The target was a histidine phosphatase family protein from Chitinophaga.

Target sequence: MRYVVILLLSCMACQQPLTERQPVPVSEDSTFLTGVFYLVRHAQECDSTMLTDSGYAKAGALYRFLKDSGVQRIYITPNSSARETAESLRTYAQIDTVTYTPDSSGEDLLYEITRREDWGKRLLIIGQQKTLVPVIRSLKAKAPVDSVKETDYSSLFIVRKSRDTAMCKRIRY

Starting nanobody, numbered sequentially along the chain: QVQLQESGGGLVQPGGSLRLSCAASGSLFRINGVGWYRQPPGKQREWVATINKGGSTTYADSVKGRFAISRDNAKNTVYLQMNDLKPEDTAVYYCNAPTESGISWGQGTQVTVSS

Backbone model:
Amino acid sequence: MRYVVILLLSCMACQQPLTERQPVPVSEDSTFLTGVFYLVRHAQECDSTMLTDSGYAKAGALYRFLKDSGVQRIYITPNSSARETAESLRTYAQIDTVTYTPDSSGEDLLYEITRREDWGKRLLIIGQQKTLVPVIRSLKAKAPVDSVKETDYSSLFIVRKSRDTAMCKRIRY
Amino acid sequence: QVQLQESGGGLVQPGGSLRLSCAASGSLFRINGVGWYRQPPGKQREWVATINKGGSTTYADSVKGRFAISRDNAKNTVYLQMNDLKPEDTAVYYCNAPTESGISWGQGTQVTVSS
Repeated sequence: MRYVVILLLSCMACQQPLTERQPVPVSEDSTFLTGVFYLVRHAQECDSTMLTDSGYAKAGALYRFLKDSGVQRIYITPNSSARETAESLRTYAQIDTVTYTPDSSGEDLLYEITRREDWGKRLLIIGQQKTLVPVIRSLKAKAPVDSVKETDYSSLFIVRKSRDTAMCKRIRY
Repeated sequence: QVQLQESGGGLVQPGGSLRLSCAASGSLFRINGVGWYRQPPGKQREWVATINKGGSTTYADSVKGRFAISRDNAKNTVYLQMNDLKPEDTAVYYCNAPTESGISWGQGTQVTVSS
């Protein structure tokens, strides 16, 4: 009876494929990856540890805009400018903040949301200039712009995703 | 603009105590929430504690039970009581607050914990 357990361990070892990391689970995306997603780029940075004066003005504007919006979790890239951009919401509004790895497809973000079961929620996503539109598209919404311009720090994208639809609009903050 | 000024830093031995003050200017009756941050030598600035507009307090795990943040609205001042200080608490301590013009930071006050 004890040696039956050993056979189960050997079966698990034989099932590792060459590329183990999978993309976003399509079946879960089609069923339960719903919610409201607020997407912004990180504020203007000065160096590796600080925002510019305009960056701190923008971070304050983001805080004033979202502090009462019911955001339940903040996803940030692991850089200082993203952390500083989120910090007032994290500490003053006491919103749990977690990291994701920026990539060209948005797949790591959707993986991190899925593994935390963060569907049906209101989420803030702080990303980078070049990653926002790919993330909007990975949520299956039509982005209202093809790209975020280098000088644009005032766009906030709101994706409303249901089982059947995903809609994105852009506002200024 | 609201201006913030920290005070109360200094040199203290391990196990000692200090009380930092963050005084606001430009706003006579209220400050919004106030956060305390610190920048240890050669490290990134890190969050320490926050007191919200309604008086709710939160703390970083590294300081829970040792530090206490409080507010005196009559003096337009927020305090950080630091007890059982350790060498790793050595840093420049900053306060900040969200204002209508953005996030305002003070200039910082040095705390050094050394035997």

All structures, and all judgments of whether binding rose, fell or held, were computed rather than measured.

The first variant combined Gly35Phe, Thr50Ser, Asn96Asp and Thr99Asn, and computed binding went down sharply. Binder Gly35 and Asn96 had hydrogen-bonded to target Tyr92, with Thr50 resting against it, while binder Thr99 made a backbone hydrogen bond to target Arg64. The variant could not be placed reliably. Crowding around Tyr92 was plausible, but no swap was isolated.

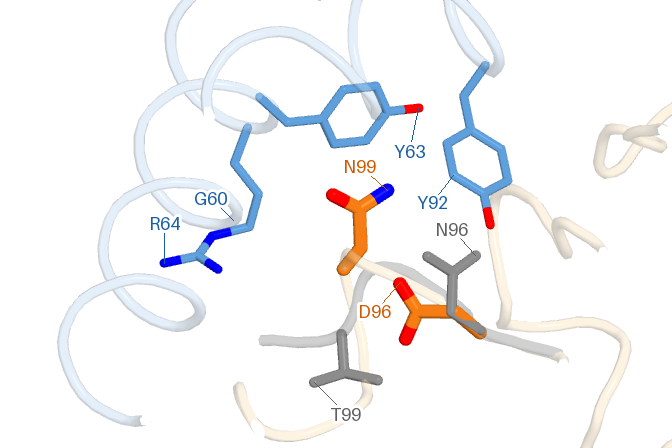
Thr99Asn and Asn96Asp on the earlier pose near target Tyr63, Arg64 and Tyr92, with old side chains gray, new ones orange and target residues blue. The close-ups each come from a single predicted structure, whose polar contacts are dashed; the description keeps to bonds found in a majority of the models.

Val34Met, Glu100Asp, Gly102Ser and Ile103Val together gave a much poorer predicted binder. In the binder's CDR3 loop, Ile103 had lain against target Tyr56, Ala59 and Gly60 and shared a backbone-to-backbone hydrogen bond with Tyr56. Binder Glu100 had a backbone hydrogen bond to target Arg64. The swaps may have disturbed this loop's fit, though no dependable pose emerged.

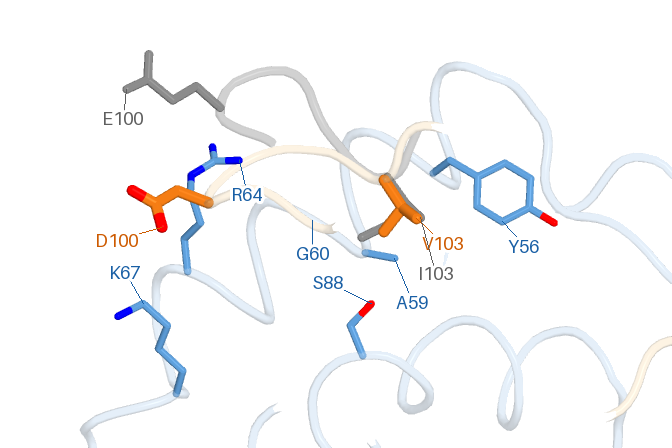
Ile103Val and Glu100Asp on the earlier pose, near target Tyr56, Ala59, Gly60 and Arg64.

Gly54Glu, alone in CDR2, was predicted to stabilize the complex greatly and became the best design so far. Neither glycine nor glutamate touched the target steadily, and binder Thr58 lost its packing against target Gln94. The contacts did not explain the gain.

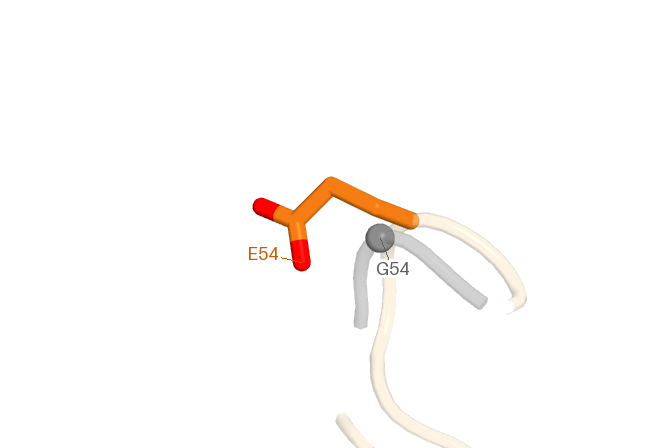
Gly54Glu, with no target residue close enough to be drawn.

On that background, Ala97Gly, Ser101Thr and Ile103Phe were predicted to be strongly deleterious. Binder Ala97 and Ser101 had only grazed target Tyr92 and Ala57, respectively, whereas Ile103 had been well seated. No reliable pose resulted. A rigid ring may have fitted the target helix poorly, or glycine may have loosened CDR3.

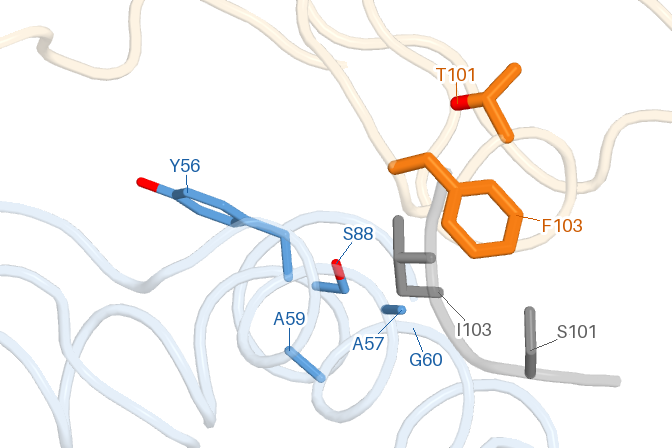
Ile103Phe and Ser101Thr beside target Tyr56, Ala57, Ala59 and Gly60.

Gly35Ala, in CDR1, was predicted to be neutral. Alanine preserved the backbone hydrogen bond to target Tyr92 and added packing against it. A methyl group apparently fitted without clear benefit, so glycine stayed.

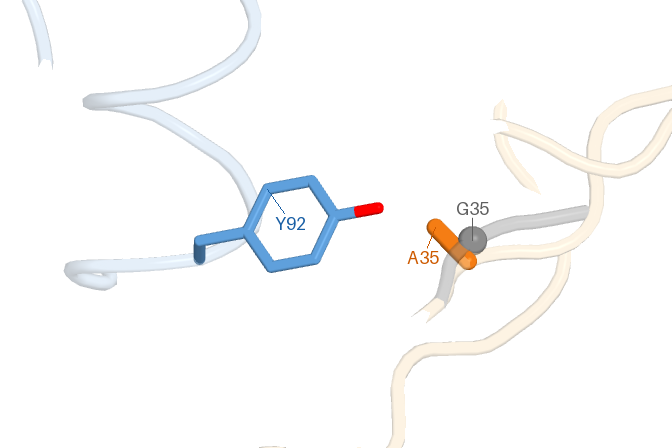
Gly35Ala beside target Tyr92.

With Gly35Val, computed binding fell steeply. The model could no longer settle on a pose, leaving the fate of the hydrogen bond to target Tyr92 unknown. Given that alanine was tolerated, the space was probably too tight for a branched side chain, a reading that also fitted the earlier variant containing phenylalanine here.

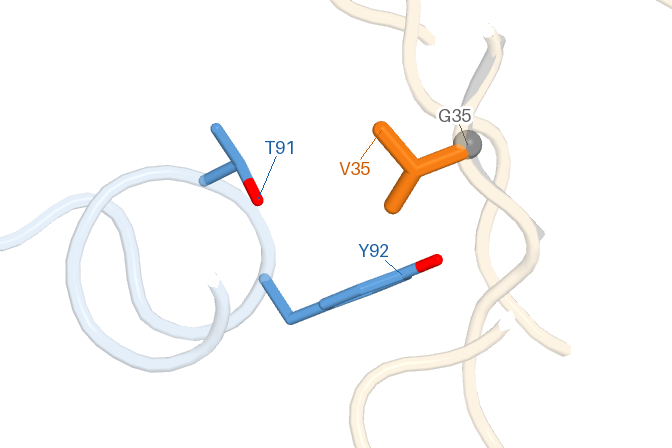
Gly35Val on the earlier pose, beside target Thr91 and Tyr92.

Ile103Pro was expected to hurt badly. Proline lacks a backbone amide hydrogen and restricts the chain's shape, so it may have disrupted both the backbone pairing with target Tyr56 and isoleucine's nonpolar contact with that helix. There was no trustworthy pose to confirm either.

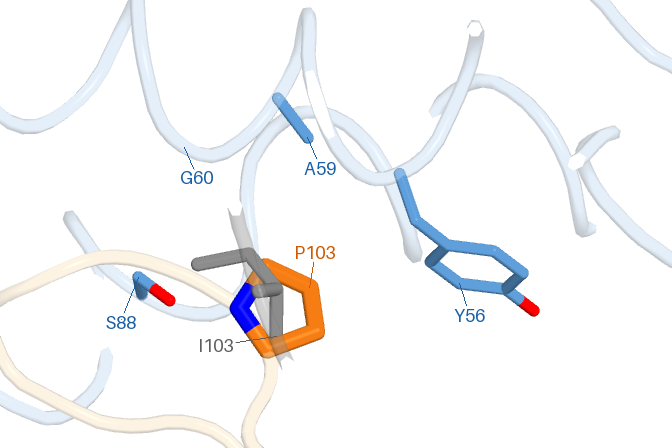
Ile103Pro beside target Tyr56, Ala59 and Gly60.

Asn32Asp, Thr57Ile, Thr58Asn and Glu100Pro were predicted to be beneficial, and all joined Glu54 in the best design so far. In CDR1, Asn32 had lacked a steady partner, but Asp32 lay against target Tyr63 and Lys67, hydrogen-bonding to the first and forming a salt bridge with the second. A carboxylate suits such neighbors because it accepts hydrogen bonds and complements lysine's positive charge.

Binder Asn58 turned a glancing contact with target Gln94 into packing, and binder Pro100 made a backbone hydrogen bond to target Arg64, which Glu100 had by then only brushed. Binder Thr50 gained a hydrogen bond to the backbone of target Thr91, while position 57 still had no steady contact. Asp32 was an attractive explanation, but the gain belonged to the set.

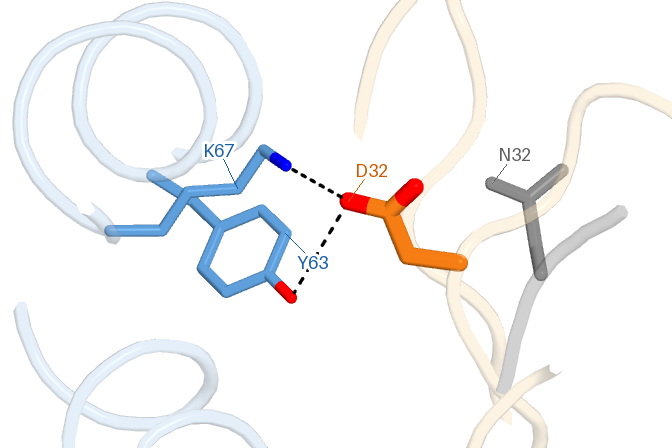
Asn32Asp beside target Tyr63 and Lys67.

The next variant carried Asp32Asn, Gly33Ala, Glu54Arg and Pro100Lys, and computed binding went down. Restoring asparagine removed the contacts with target Tyr63 and Lys67. Binder Ala33 gained packing against target Tyr92, Arg54 skimmed target Asp68, and Lys100 kept the backbone hydrogen bond to target Arg64. The lost salt bridge may have mattered, though so may the charge reversal at binder position 54.

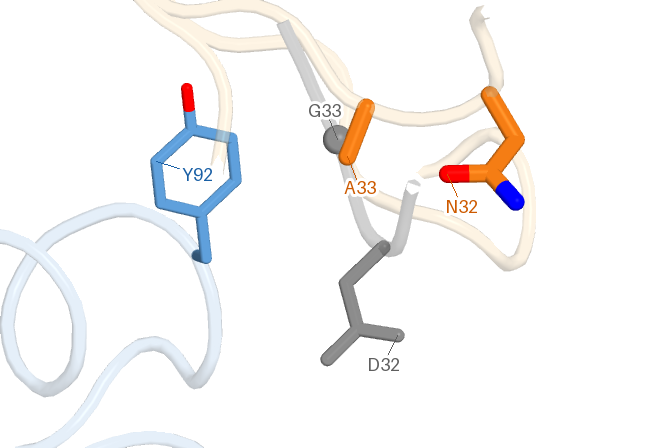
Asp32Asn and Gly33Ala near target Tyr92, with the old binder laid onto the new pose.

Asp32Met, Val34Trp, Ala97Ile and Ile103Leu were predicted to destabilize the complex severely. Methionine removed the charge that had paired with target Lys67, positions 34 and 97 gained bulk at the edge of target Tyr92, and leucine changed the branching beside target Tyr56. Without a credible pose, any of these could have been responsible.

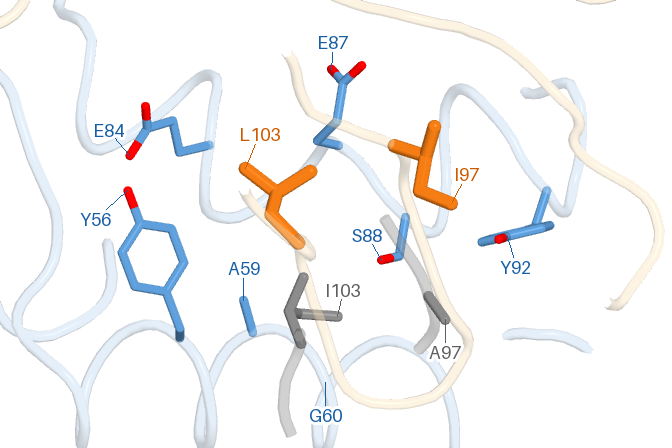
Ile103Leu and Ala97Ile near target Tyr56, Ala59, Gly60 and Tyr92.

Combining Asp32Ile, Thr50Glu, Pro98Glu and Gly102Gln made a far poorer predicted binder, whose placement was uncertain. Binder Thr50 had rested against target Thr91 and Tyr92, and binder Pro98 against target Tyr63 and Tyr92. Burying glutamates against those rings would probably be costly, and isoleucine could not replace the salt bridge to target Lys67.

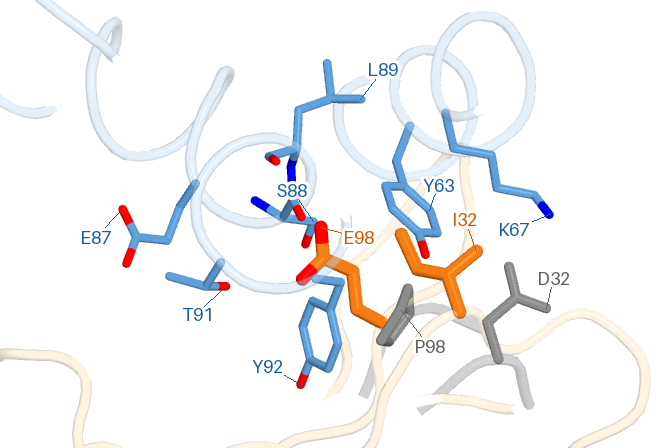
Pro98Glu and Asp32Ile on the earlier pose, near target Tyr63, Lys67 and Tyr92.

Phe29Ser, Arg30Ser and Asn52Met raised computed binding and were carried into the best design so far. Binder positions 29 and 30 had no lasting target contact before or after. In CDR2, Met52 settled against target Tyr92, where Asn52 had made no steady contact, although binder Thr50 lost its hydrogen bond and packing with target Thr91. Methionine's flexible, nonpolar side chain suits an aromatic ring and may have outweighed that loss, but it was not tested alone.

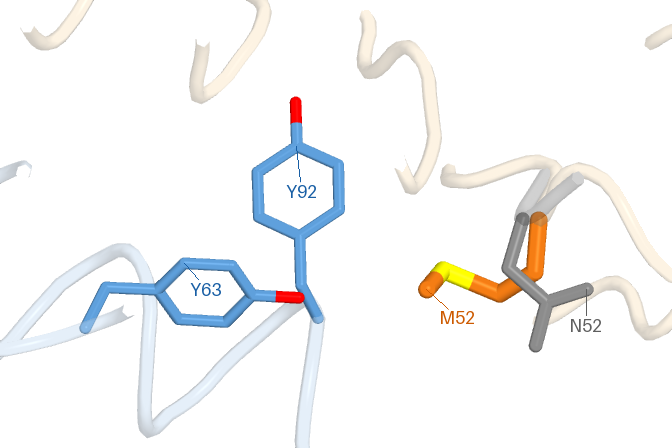
Asn52Met beside target Tyr63 and Tyr92.

Asn96Asp, Pro98Thr, Ser101Glu and Ile103Met were expected to hurt greatly. The binder shifted: Asp96 formed a salt bridge with target Lys169 in place of hydrogen bonds to target Tyr92, and Met103 lay against target Arg160 and Lys169 instead of the Tyr56 patch. Binder Thr98 and Glu101 made only faint contacts. Binder Asp32 also lost its packing against target Tyr63, and binder Tyr37 its hydrogen bond to target Glu87. The new contacts apparently could not repay these losses.

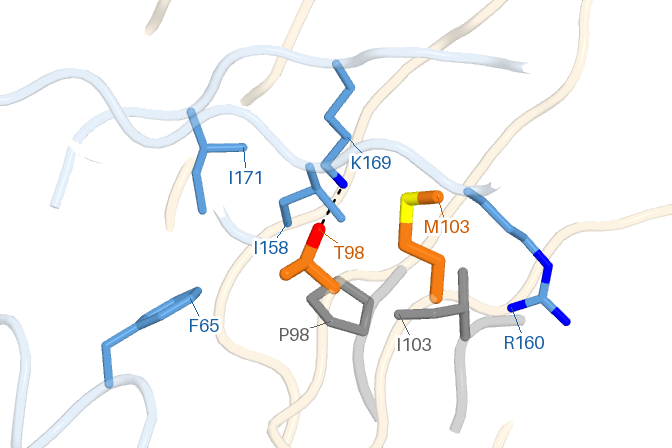
Ile103Met and Pro98Thr near target Phe65, Ile158, Arg160 and Lys169, with the old binder laid onto the new pose.

With Gly33Phe, Gly35Tyr, Asn96Trp and Pro100Ser, computed binding dropped heavily and no convincing pose was found. Binder Gly33, Gly35 and Asn96 had all bordered target Tyr92, the latter two hydrogen-bonding to it. Large aromatic side chains probably overfilled that space, consistent with Gly35Val.

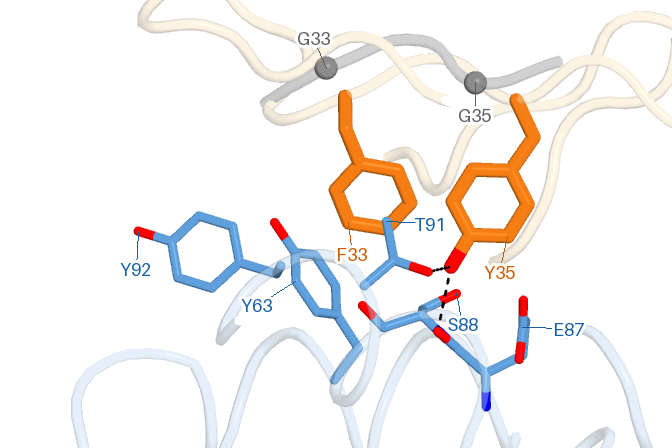
Gly35Tyr and Gly33Phe near target Tyr63, Thr91 and Tyr92.

Asp32Phe, Pro98Glu and Pro100Glu were predicted to be highly deleterious. They removed the acid facing target Lys67, put a charge where proline had met target Tyr63 and Tyr92, and may have made CDR3 floppier near target Arg64. The pose was too uncertain to distinguish these explanations.

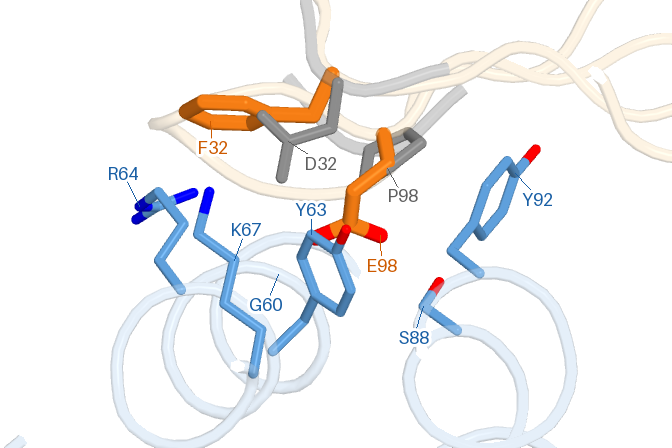
Pro98Glu and Asp32Phe on the earlier pose, near target Tyr63, Arg64, Lys67 and Tyr92.

The best design overall carried Phe29Ser, Arg30Ser, Asn32Asp, Asn52Met, Gly54Glu, Thr57Ile, Thr58Asn and Glu100Pro. It was a far better predicted binder than the starting nanobody, and its interface was modelled with confidence.

Final sequence: QVQLQESGGGLVQPGGSLRLSCAASGSLSSIDGVGWYRQPPGKQREWVATIMKEGSINYADSVKGRFAISRDNAKNTVYLQMNDLKPEDTAVYYCNAPTPSGISWGQGTQVTVSS

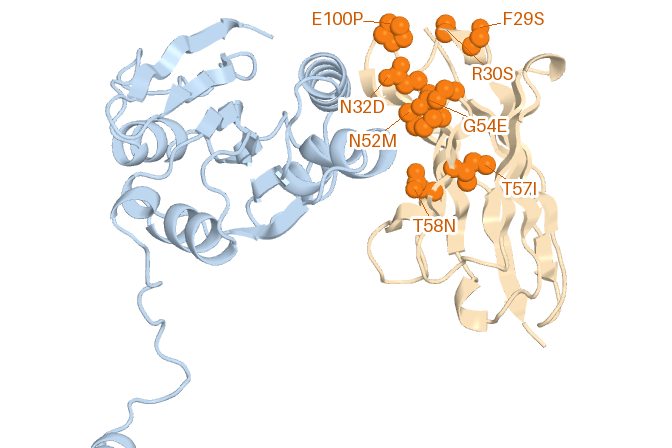
The whole final complex, with the target pale blue, the binder pale orange and side chains that differ from the start as orange spheres.

The predictions favored a binder that surrounded target Tyr92 without crowding it: glycine or alanine at 35, a hydrogen-bonding asparagine at 96, and packing from Thr50, Met52 and Pro98. They also favored an acid at binder position 32 facing target Tyr63 and Lys67, isoleucine at 103 against target Tyr56, Ala59 and Gly60, and backbone hydrogen bonds from 99 and 100 to target Arg64. Binder Glu54 was strongly favored for reasons the contacts did not reveal.

The binder's framework contacts were never varied, but persisted in the final model: Tyr37 hydrogen-bonded to target Glu87 and Thr91, Gln44 to target Arg83, Arg45 paired with target Glu84, and Trp47 and Trp105 rested against target Thr91 and Tyr56, respectively. The predictions argued most directly against valine at 35 and proline at 103. From combined swaps only, they also disfavored aromatic bulk around target Tyr92, acids at binder positions 50, 96 and 98, loss of the acid at 32, and every other replacement tried for Ile103.